# Designing a minibinder for a DUF4388 domain

The target is a bacterial DUF4388 domain-containing protein.

Target sequence: MDLEGKLNVFEPTTVFQMLNLAQITGRLTLDARFNSARIYFILGNITYAELSNRPLKLGEYLVREGLINSDQLDKALRKKAKGKKIGTILVQSGAISENELRCAIENQIKEVVYEVVRWREGWFTFEEGKKPDAQDILIDIPIDHLMLEGMKRMDELGEKS

Starting binder sequence: MDEEFEIRSKIKKLKKIVKILGRRFGLEDNPLINFIADQLKRISKSDDTEEMAETFESNAKFLAFFVKAAQKQNGDEKFQEIIDKIEALLEN

The predicted pose of the binder on its target:
Amino acid sequence: MDLEGKLNVFEPTTVFQMLNLAQITGRLTLDARFNSARIYFILGNITYAELSNRPLKLGEYLVREGLINSDQLDKALRKKAKGKKIGTILVQSGAISENELRCAIENQIKEVVYEVVRWREGWFTFEEGKKPDAQDILIDIPIDHLMLEGMKRMDELGEKS
Amino acid sequence: MDEEFEIRSKIKKLKKIVKILGRRFGLEDNPLINFIADQLKRISKSDDTEEMAETFESNAKFLAFFVKAAQKQNGDEKFQEIIDKIEALLEN
């Protein structure tokens, strides 16, 4: 089941609410003029998100936040094969805890969502059943809280007012 | 055939479907149903046929998507009839 529309008719937060209330699983793609985003839902909850013009990979994010160093990332990347994901390798090696991995993935998702909620032009599509390439752990971020925090950040930056 | 007359007729029909969903299926308090109702009310007063067509198409597709999701949880034949009516409006 596919869905498409325009962001000037349905703002991104409205689309997120609809997908959440419908408890649908799939991939939402949003295309603004100079950027696009892919946001993955499982039963209405966001499990992964990425921006096309700033694809911050999980490993690079973990180094940026000081949770691992470059040597730890390099070791994990050399072991990355046969369907294993970088986060799983890092947890199994003891470089980070499972909770640290969960928080990092959640923060990465939040950064994408906070950017996307600002978009007012462009279009979106939704493809039911599409999953991210791989998932280290299942993320369960409450949509209402996420959108409310995103709107609060817009108000603090003065972009909406 | 007047394109403005056709799209206004489609908008009016979709507004009736939204009312049926509210009354018969207990969705009058649903925020997305109310959002769609407000959008259709707004464009009913528009003079811009392209805006009317875009808003109609987006809202009809959203409504069909939402009703299909509700049908999966319920299996109600009445949802299928509503889905068919919405899709007929999208086909012309």
């Amino acid at each position: 089941m596919d869905l498409e529309g325009k962001l000037n008719v349905f703002e991104p937060t409205t689309v997120f609410q609809m997908l959440n209330l419908a408890q649908i699983t799939g991939r939402l793609t949003l295309d603004a003029r100079f950027n696009s985003a892919r946001i993955y839902f499982i039963l209405g909850n966001i499990t992964y998100a990425e921006l096309s013009n700033r694809p911050l990979k999980l490993g690079e994010y973990l180094v940026r936040e000081g949770l691992i160093n470059s040597d730890q990332l390099d070791k994990a990347l050399r072991k990355k094969a046969k369907g294993k994901k970088i986060g799983t390798i890092l947890v199994q090696s003891g470089a980070i805890s499972e909770n640290e991995l969960r928080c990092a993935i959640e923060n990465q998702i939040k950064e994408v969502v906070y950017e996307v909620v600002r978009w007012r032009e462009g279009w979106f599509t939704f493809e039911e059943g599409k999953k991210p390439d791989a998932q280290d752990i299942l993320i369960d971020i409450p949509i209402d809280h996420l959108m409310l925090e995103g709107m609060k950040r817009m108000d603090e930056l003065g972009e909406k007012s | 055939m007047d394109e403005e007359f056709e799209i206004r007729s489609k908008i009016k029909k979709l507004k009736k479907i939204v009312k049926i969903l509210g009354r018969r299926f207990g969705l009058e308090d649903n925020p997305l149903i109310n959002f769609i109702a407000d959008q259709l009310k707004r464009i009913s007063k528009s003079d811009d046929t392209e805006e009317m067509a875009e808003t109609f198409e987006s809202n009809a597709k959203f409504l069909a998507f939402f009703v299909k999701a509700a049908q999966k949880q319920n299996g109600d034949e009445k949802f299928q009839e509503i889905i068919d009516k919405i899709e007929a409006l999208l086909e012309n």

Every structure and outcome here is computed, and no binding was measured.

## 1. Phe62Tyr and Ala69Phe

Q: What happens when binder helix 3 takes Phe62Tyr and Ala69Phe together?

A: The mutant ranks lower than the starting binder, which remains the working design. The swaps add a hydroxyl to one ring and replace a methyl group with another ring. Neither binder has a reliable placement on the target, so contacts cannot show which swap costs more.

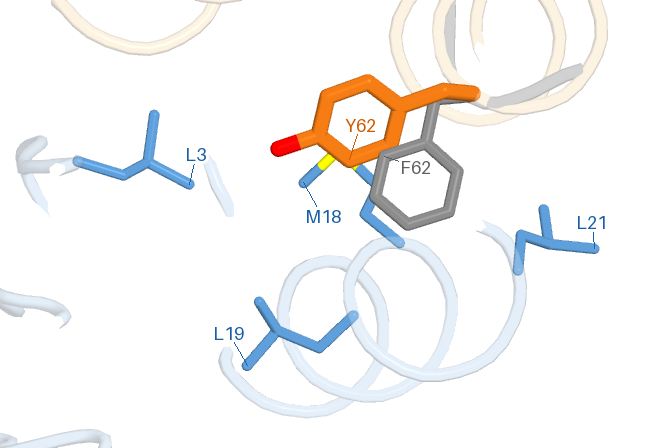
Phe62Tyr near target Leu3, Met18, Leu19 and Leu21, with the old binder overlaid on the new pose, the old side chain gray, the new one orange and target residues blue. In every panel, a dashed line is a polar contact in that particular model; some don't hold up in repeat predictions, and the text doesn't count them.

## 2. Pro31Thr and Lys68Glu

Q: How does the binder fare with Pro31Thr in helix 2 and Lys68Glu in helix 3?

A: The modelled interaction gets weaker, and both swaps are dropped. Losing proline frees the backbone, while glutamate reverses a charge. Either could matter, but the binding pose stays uncertain.

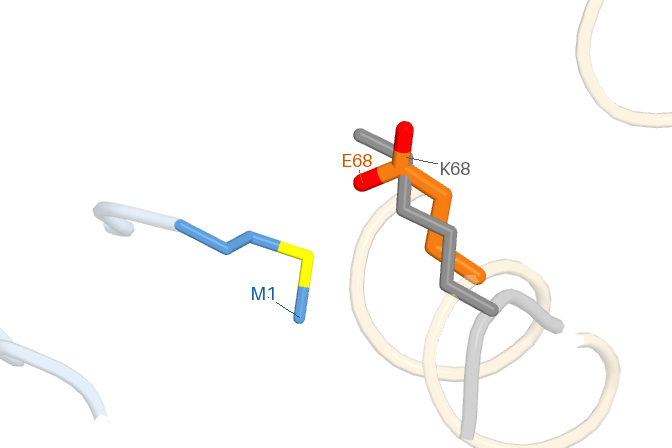
Lys68Glu with target Met1.

## 3. Asn59Glu

Q: What does Asn59Glu do in helix 3?

A: It is predicted to destabilize the complex. A neutral amide becomes a longer, negatively charged side chain, though there are no dependable contacts to explain the loss. Asn59 stays.

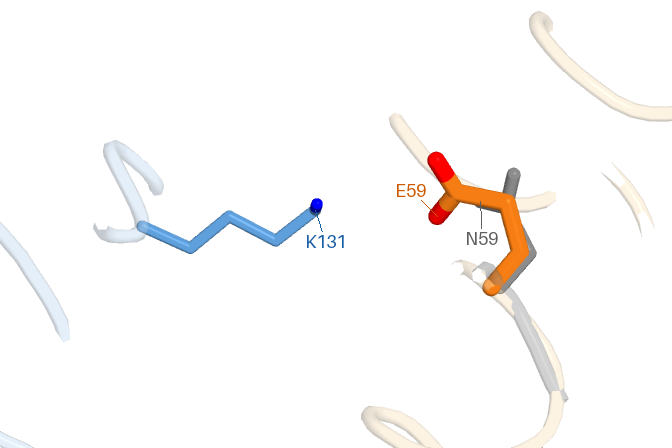
Asn59Glu with target Lys131, the old binder overlaid on the new pose.

## 4. Lys72Arg

Q: Does Lys72Arg, in helix 3, change anything?

A: The ranking is about the same. Where the lysine had no trustworthy placement, the arginine forms a salt bridge with Glu128 on a target strand. Both side chains are positive, which may be why the exchange matters little. The working design keeps lysine.

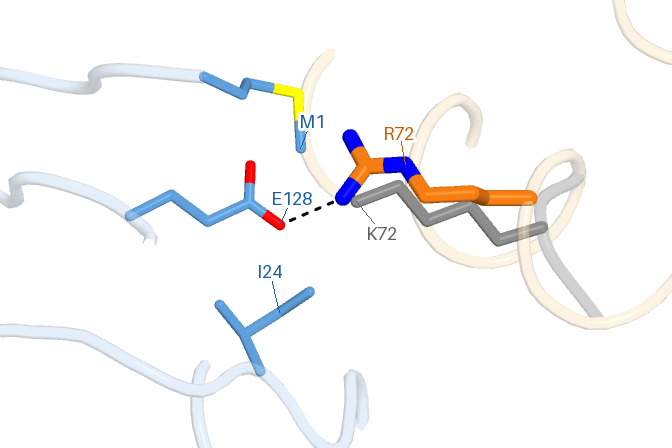
Lys72Arg with target Met1, Ile24 and Glu128.

## 5. Phe35Met and Lys68Ile

Q: What comes of pairing Phe35Met in helix 2 with Lys68Ile in helix 3?

A: This mutant ranks lower and is set aside. A rigid ring becomes a flexible chain, and a charged residue becomes a branched hydrocarbon. With the pose unresolved, neither can be singled out.

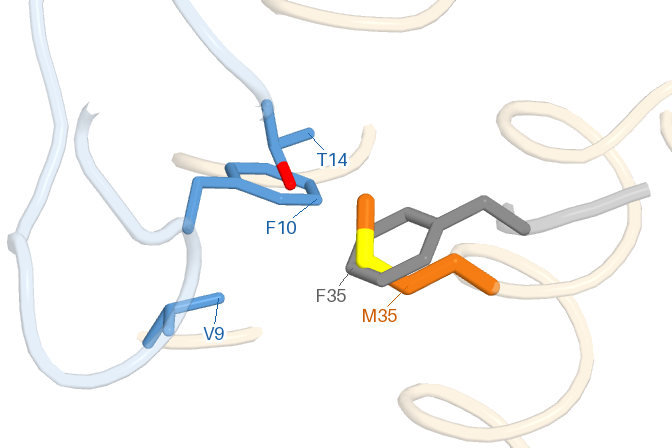
Phe35Met with target Val9, Phe10 and Thr14.

## 6. Phe62Glu

Q: How does helix 3 respond to Phe62Glu?

A: The swap weakens the modelled interaction, so Phe62 stays. No reliable contacts are available before or after. Both replacements tried here add polarity, suggesting a preference for a nonpolar side chain, although only glutamate is tested alone.

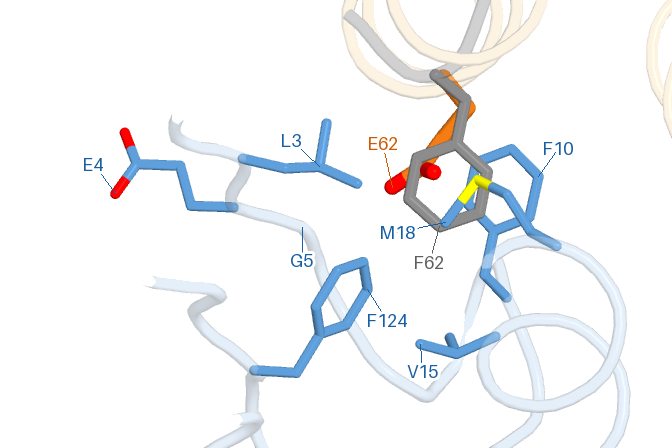
Phe62Glu with target Leu3, Phe10, Val15, Met18 and Phe124.

## 7. Leu32Tyr and Phe65Tyr

Q: What follows from Leu32Tyr in helix 2 together with Phe65Tyr in helix 3?

A: The pair is predicted to destabilize the complex and is not kept. Each swap adds a hydroxyl, and position 32 also gains bulk. The binder's placement remains too uncertain to trace the effect to either.

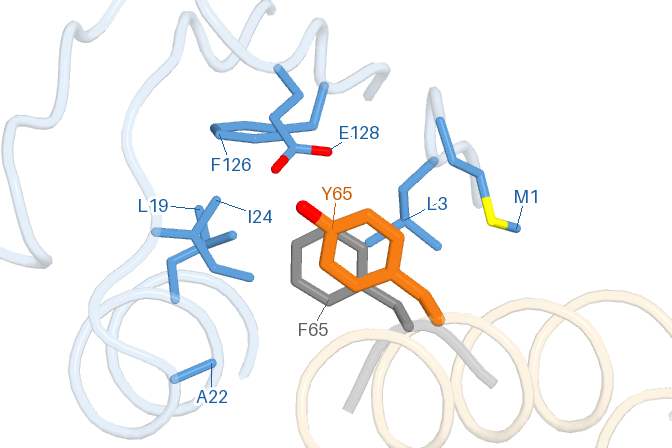
Phe65Tyr with target Met1, Leu3, Ile24, Phe126 and Glu128.

## 8. Phe65Thr

Q: What about Phe65Thr on its own?

A: It ranks below the working design. Threonine is much smaller and more polar than phenylalanine, and it suits helices less well. Lost nonpolar surface is a plausible cause, but there is no settled pose to check it against.

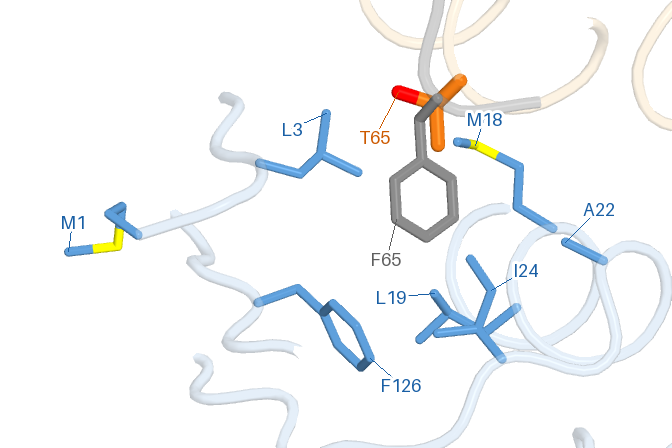
Phe65Thr with target Leu3, Met18, Ile24 and Phe126.

## 9. Gln73Arg

Q: What is the effect of Gln73Arg in helix 3?

A: The modelled interaction is essentially unchanged. The glutamine had no dependable contacts, while the arginine lies against Gln23 in a target loop and hydrogen-bonds to it. Such a bond may gain little over bonding to water. The swap is not carried forward.

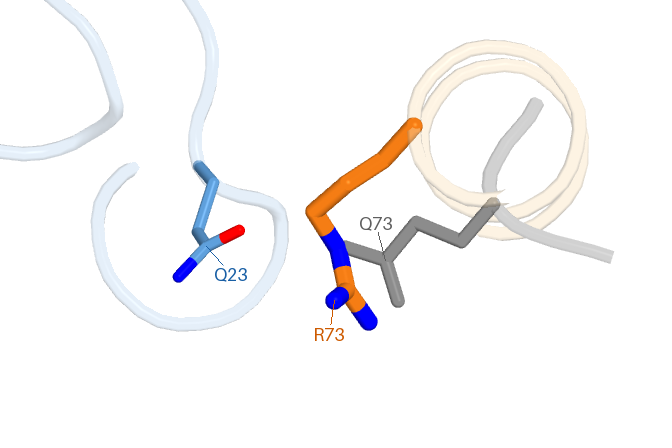
Gln73Arg with target Gln23.

## 10. Phe65Gln

Q: Where does Phe65Gln leave the binder?

A: It ranks lower, again without a clear pose. Glutamine is longer than threonine and comfortable in a helix, so the losses at position 65 probably involve more than reach or helix stability. Phe65 is retained.

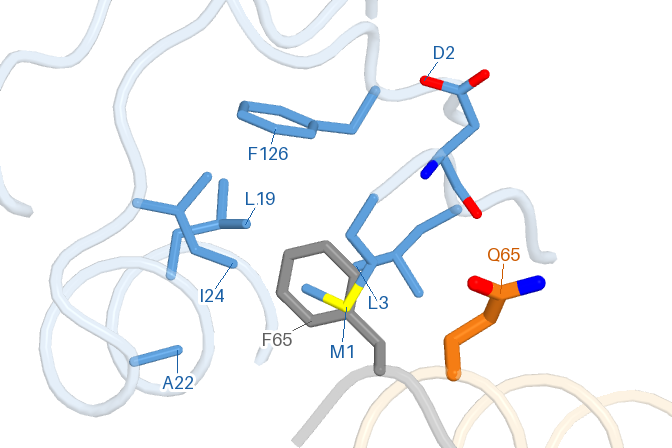
Phe65Gln with target Met1, Asp2, Leu3, Ile24 and Phe126.

## 11. Phe65Glu

Q: And what does Phe65Glu do?

A: Predicted binding weakens, and the swap is discarded. The pose is still undetermined, but every replacement at this helix 3 position, charged or neutral, is more polar than phenylalanine. The simplest inference is that the site favors a large hydrophobic group.

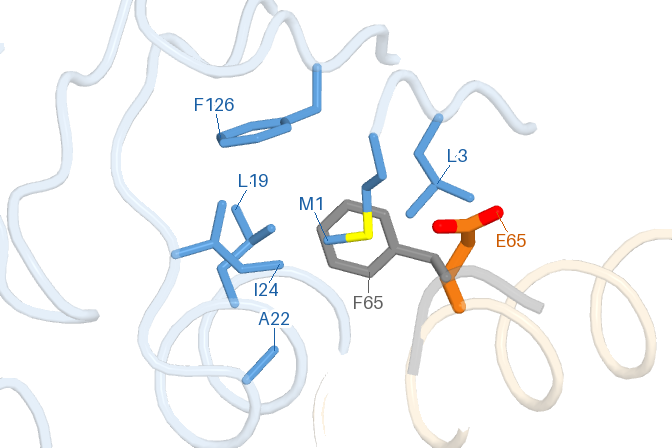
Phe65Glu with target Met1, Leu3, Ile24 and Phe126.

## 12. Leu32Asn

Q: How does Leu32Asn play out in helix 2?

A: The mutant ranks lower, leaving the starting binder as the working design. Asparagine is near leucine in size but polar. As with the earlier tyrosine, added polarity may be the trouble, though no reliable contacts confirm it.

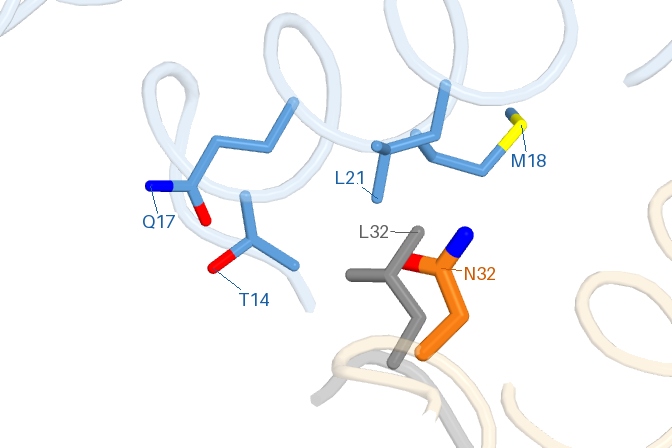
Leu32Asn with target Thr14, Gln17, Met18 and Leu21.

## 13. Phe66Tyr

Q: What does Phe66Tyr do in helix 3?

A: It is predicted to stabilize the complex, and this mutant becomes the working design. The binder goes from an uncertain placement to a defined one, with Tyr66 resting against Leu21 and Ala22 on the target helix. Tyrosine keeps a ring suited to those nonpolar side chains. No hydrogen bond appears for its hydroxyl, so the contacts leave its advantage over phenylalanine unexplained.

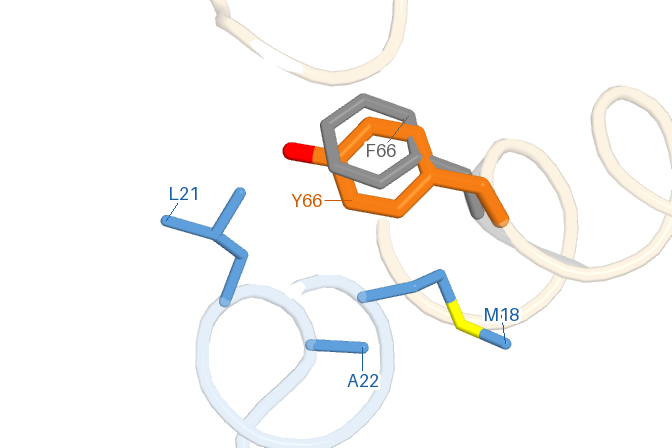
Phe66Tyr with target Met18, Leu21 and Ala22.

## 14. Phe35Ile

Q: With Tyr66 in place, what comes of Phe35Ile in helix 2?

A: The modelled interaction gets stronger, and Ile35 joins the working design. The old ring touched target Phe10 and Thr14, whereas the isoleucine touches only Thr14. Meanwhile, binder Phe62 gains contact with Thr14.

A compact, branched side chain may let the neighboring helix settle better against the target. Shrinking the residue is not necessarily enough, since the Met35 mutant ranked lower, although it also carried Lys68Ile and lacked Tyr66.

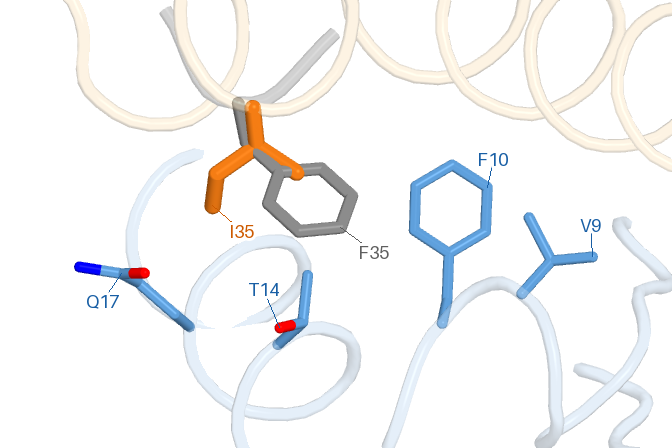
Phe35Ile with target Val9, Phe10, Thr14 and Gln17.

## 15. Ser58Asn and Gln73Leu

Q: What happens when helix 3 takes both Ser58Asn and Gln73Leu?

A: The mutant ranks far higher, and both swaps enter the working design. Ser58 lay against target Val9 and Phe10. Asn58 keeps the Val9 contact, gives up Phe10 and hydrogen-bonds to the backbone of target Lys6, which its longer amide side chain may reach more easily.

At position 73, glutamine's hydrogen bond to the backbone of target Ala22 gives way to leucine resting against target Gln23. Elsewhere, binder Ile36 now meets target Phe10, and binder Tyr66 shifts from target Leu21 to Met18. These changes suggest a slight reseating of the binder, but neither swap is tested alone, so the credit belongs to the pair.

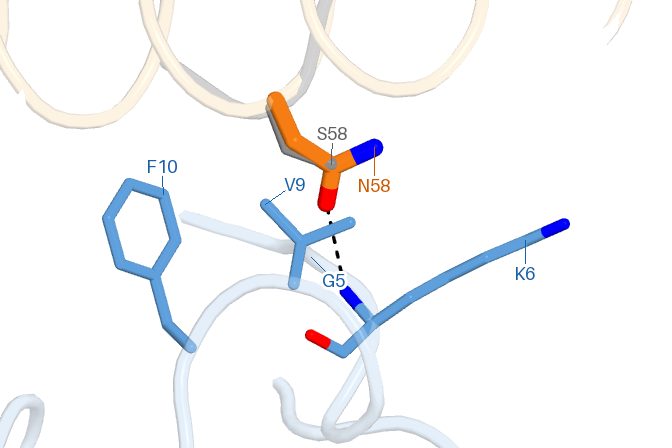
Ser58Asn with target Gly5, Lys6, Val9 and Phe10.

## 16. Lys72Glu

Q: What is the result of Lys72Glu in helix 3?

A: It is predicted to destabilize the complex, so Lys72 stays. The lysine formed a salt bridge with target Glu128, and the glutamate instead puts two negative charges close together. Binder Glu54 also loses contact with target Val9. Trading attraction for repulsion is the likely cause, consistent with the positive arginine making little difference earlier.

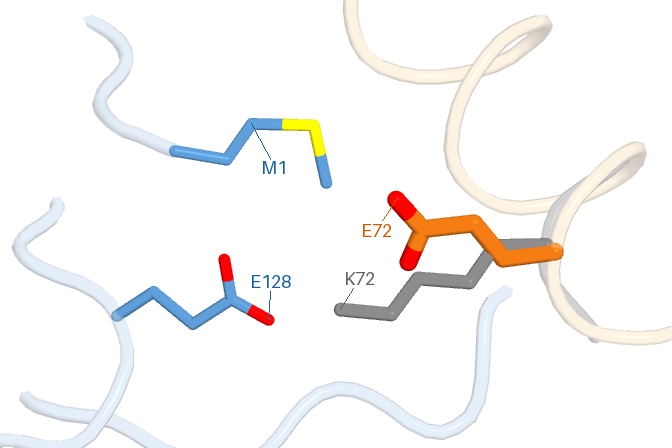
Lys72Glu with target Met1 and Glu128.

## The best design

The best design is mutant 15, carrying Phe35Ile, Ser58Asn, Phe66Tyr and Gln73Leu. It ranks far higher than the starting binder, and its interface is predicted with confidence.

Final binder sequence: MDEEFEIRSKIKKLKKIVKILGRRFGLEDNPLINIIADQLKRISKSDDTEEMAETFENNAKFLAFYVKAAQKLNGDEKFQEIIDKIEALLEN

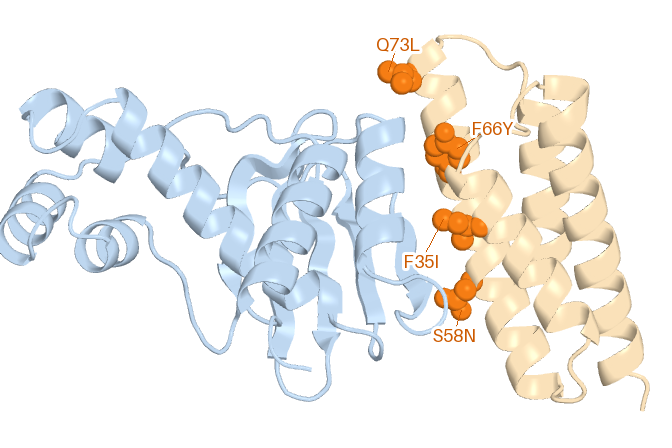
The whole final complex, with the target pale blue, the binder pale orange and the side chains that differ from the start as orange spheres.

## What this target wants from a binder

The predictions favor a hydrophobic center built on binder helix 3. Phe62 sits among target Leu3, Phe10, Thr14, Val15, Met18 and Phe124. Phe65 meets target Met1, Asp2, Leu3, Met18, Ile24 and Phe126. These largely nonpolar surroundings would explain why both positions favor phenylalanine over the polar replacements tried. Beside them, tyrosine is preferred at position 66, against target Met18 and Ala22.

From helix 2, the predictions favor aliphatic side chains. Leu32 covers target Gln17, Met18 and Leu21, while Ile35 touches target Thr14 and, in the final model, joins Ile36 against target Phe10.

Around this center, the models favor Asn58, bonded to the target's Lys6 backbone, in combination with Leu73 against target Gln23. They also favor a positive residue at position 72, facing target Glu128. Binder Glu54 and Lys61 form salt bridges with target Lys6 and Glu4, and binder Gln39 bonds to the target's Val9 backbone, though none of these positions was varied.

The predictions argue against polar substitutes at binder positions 32, 62 and 65, and against glutamate at 59, beside target Phe10, or at 72, beside target Glu128.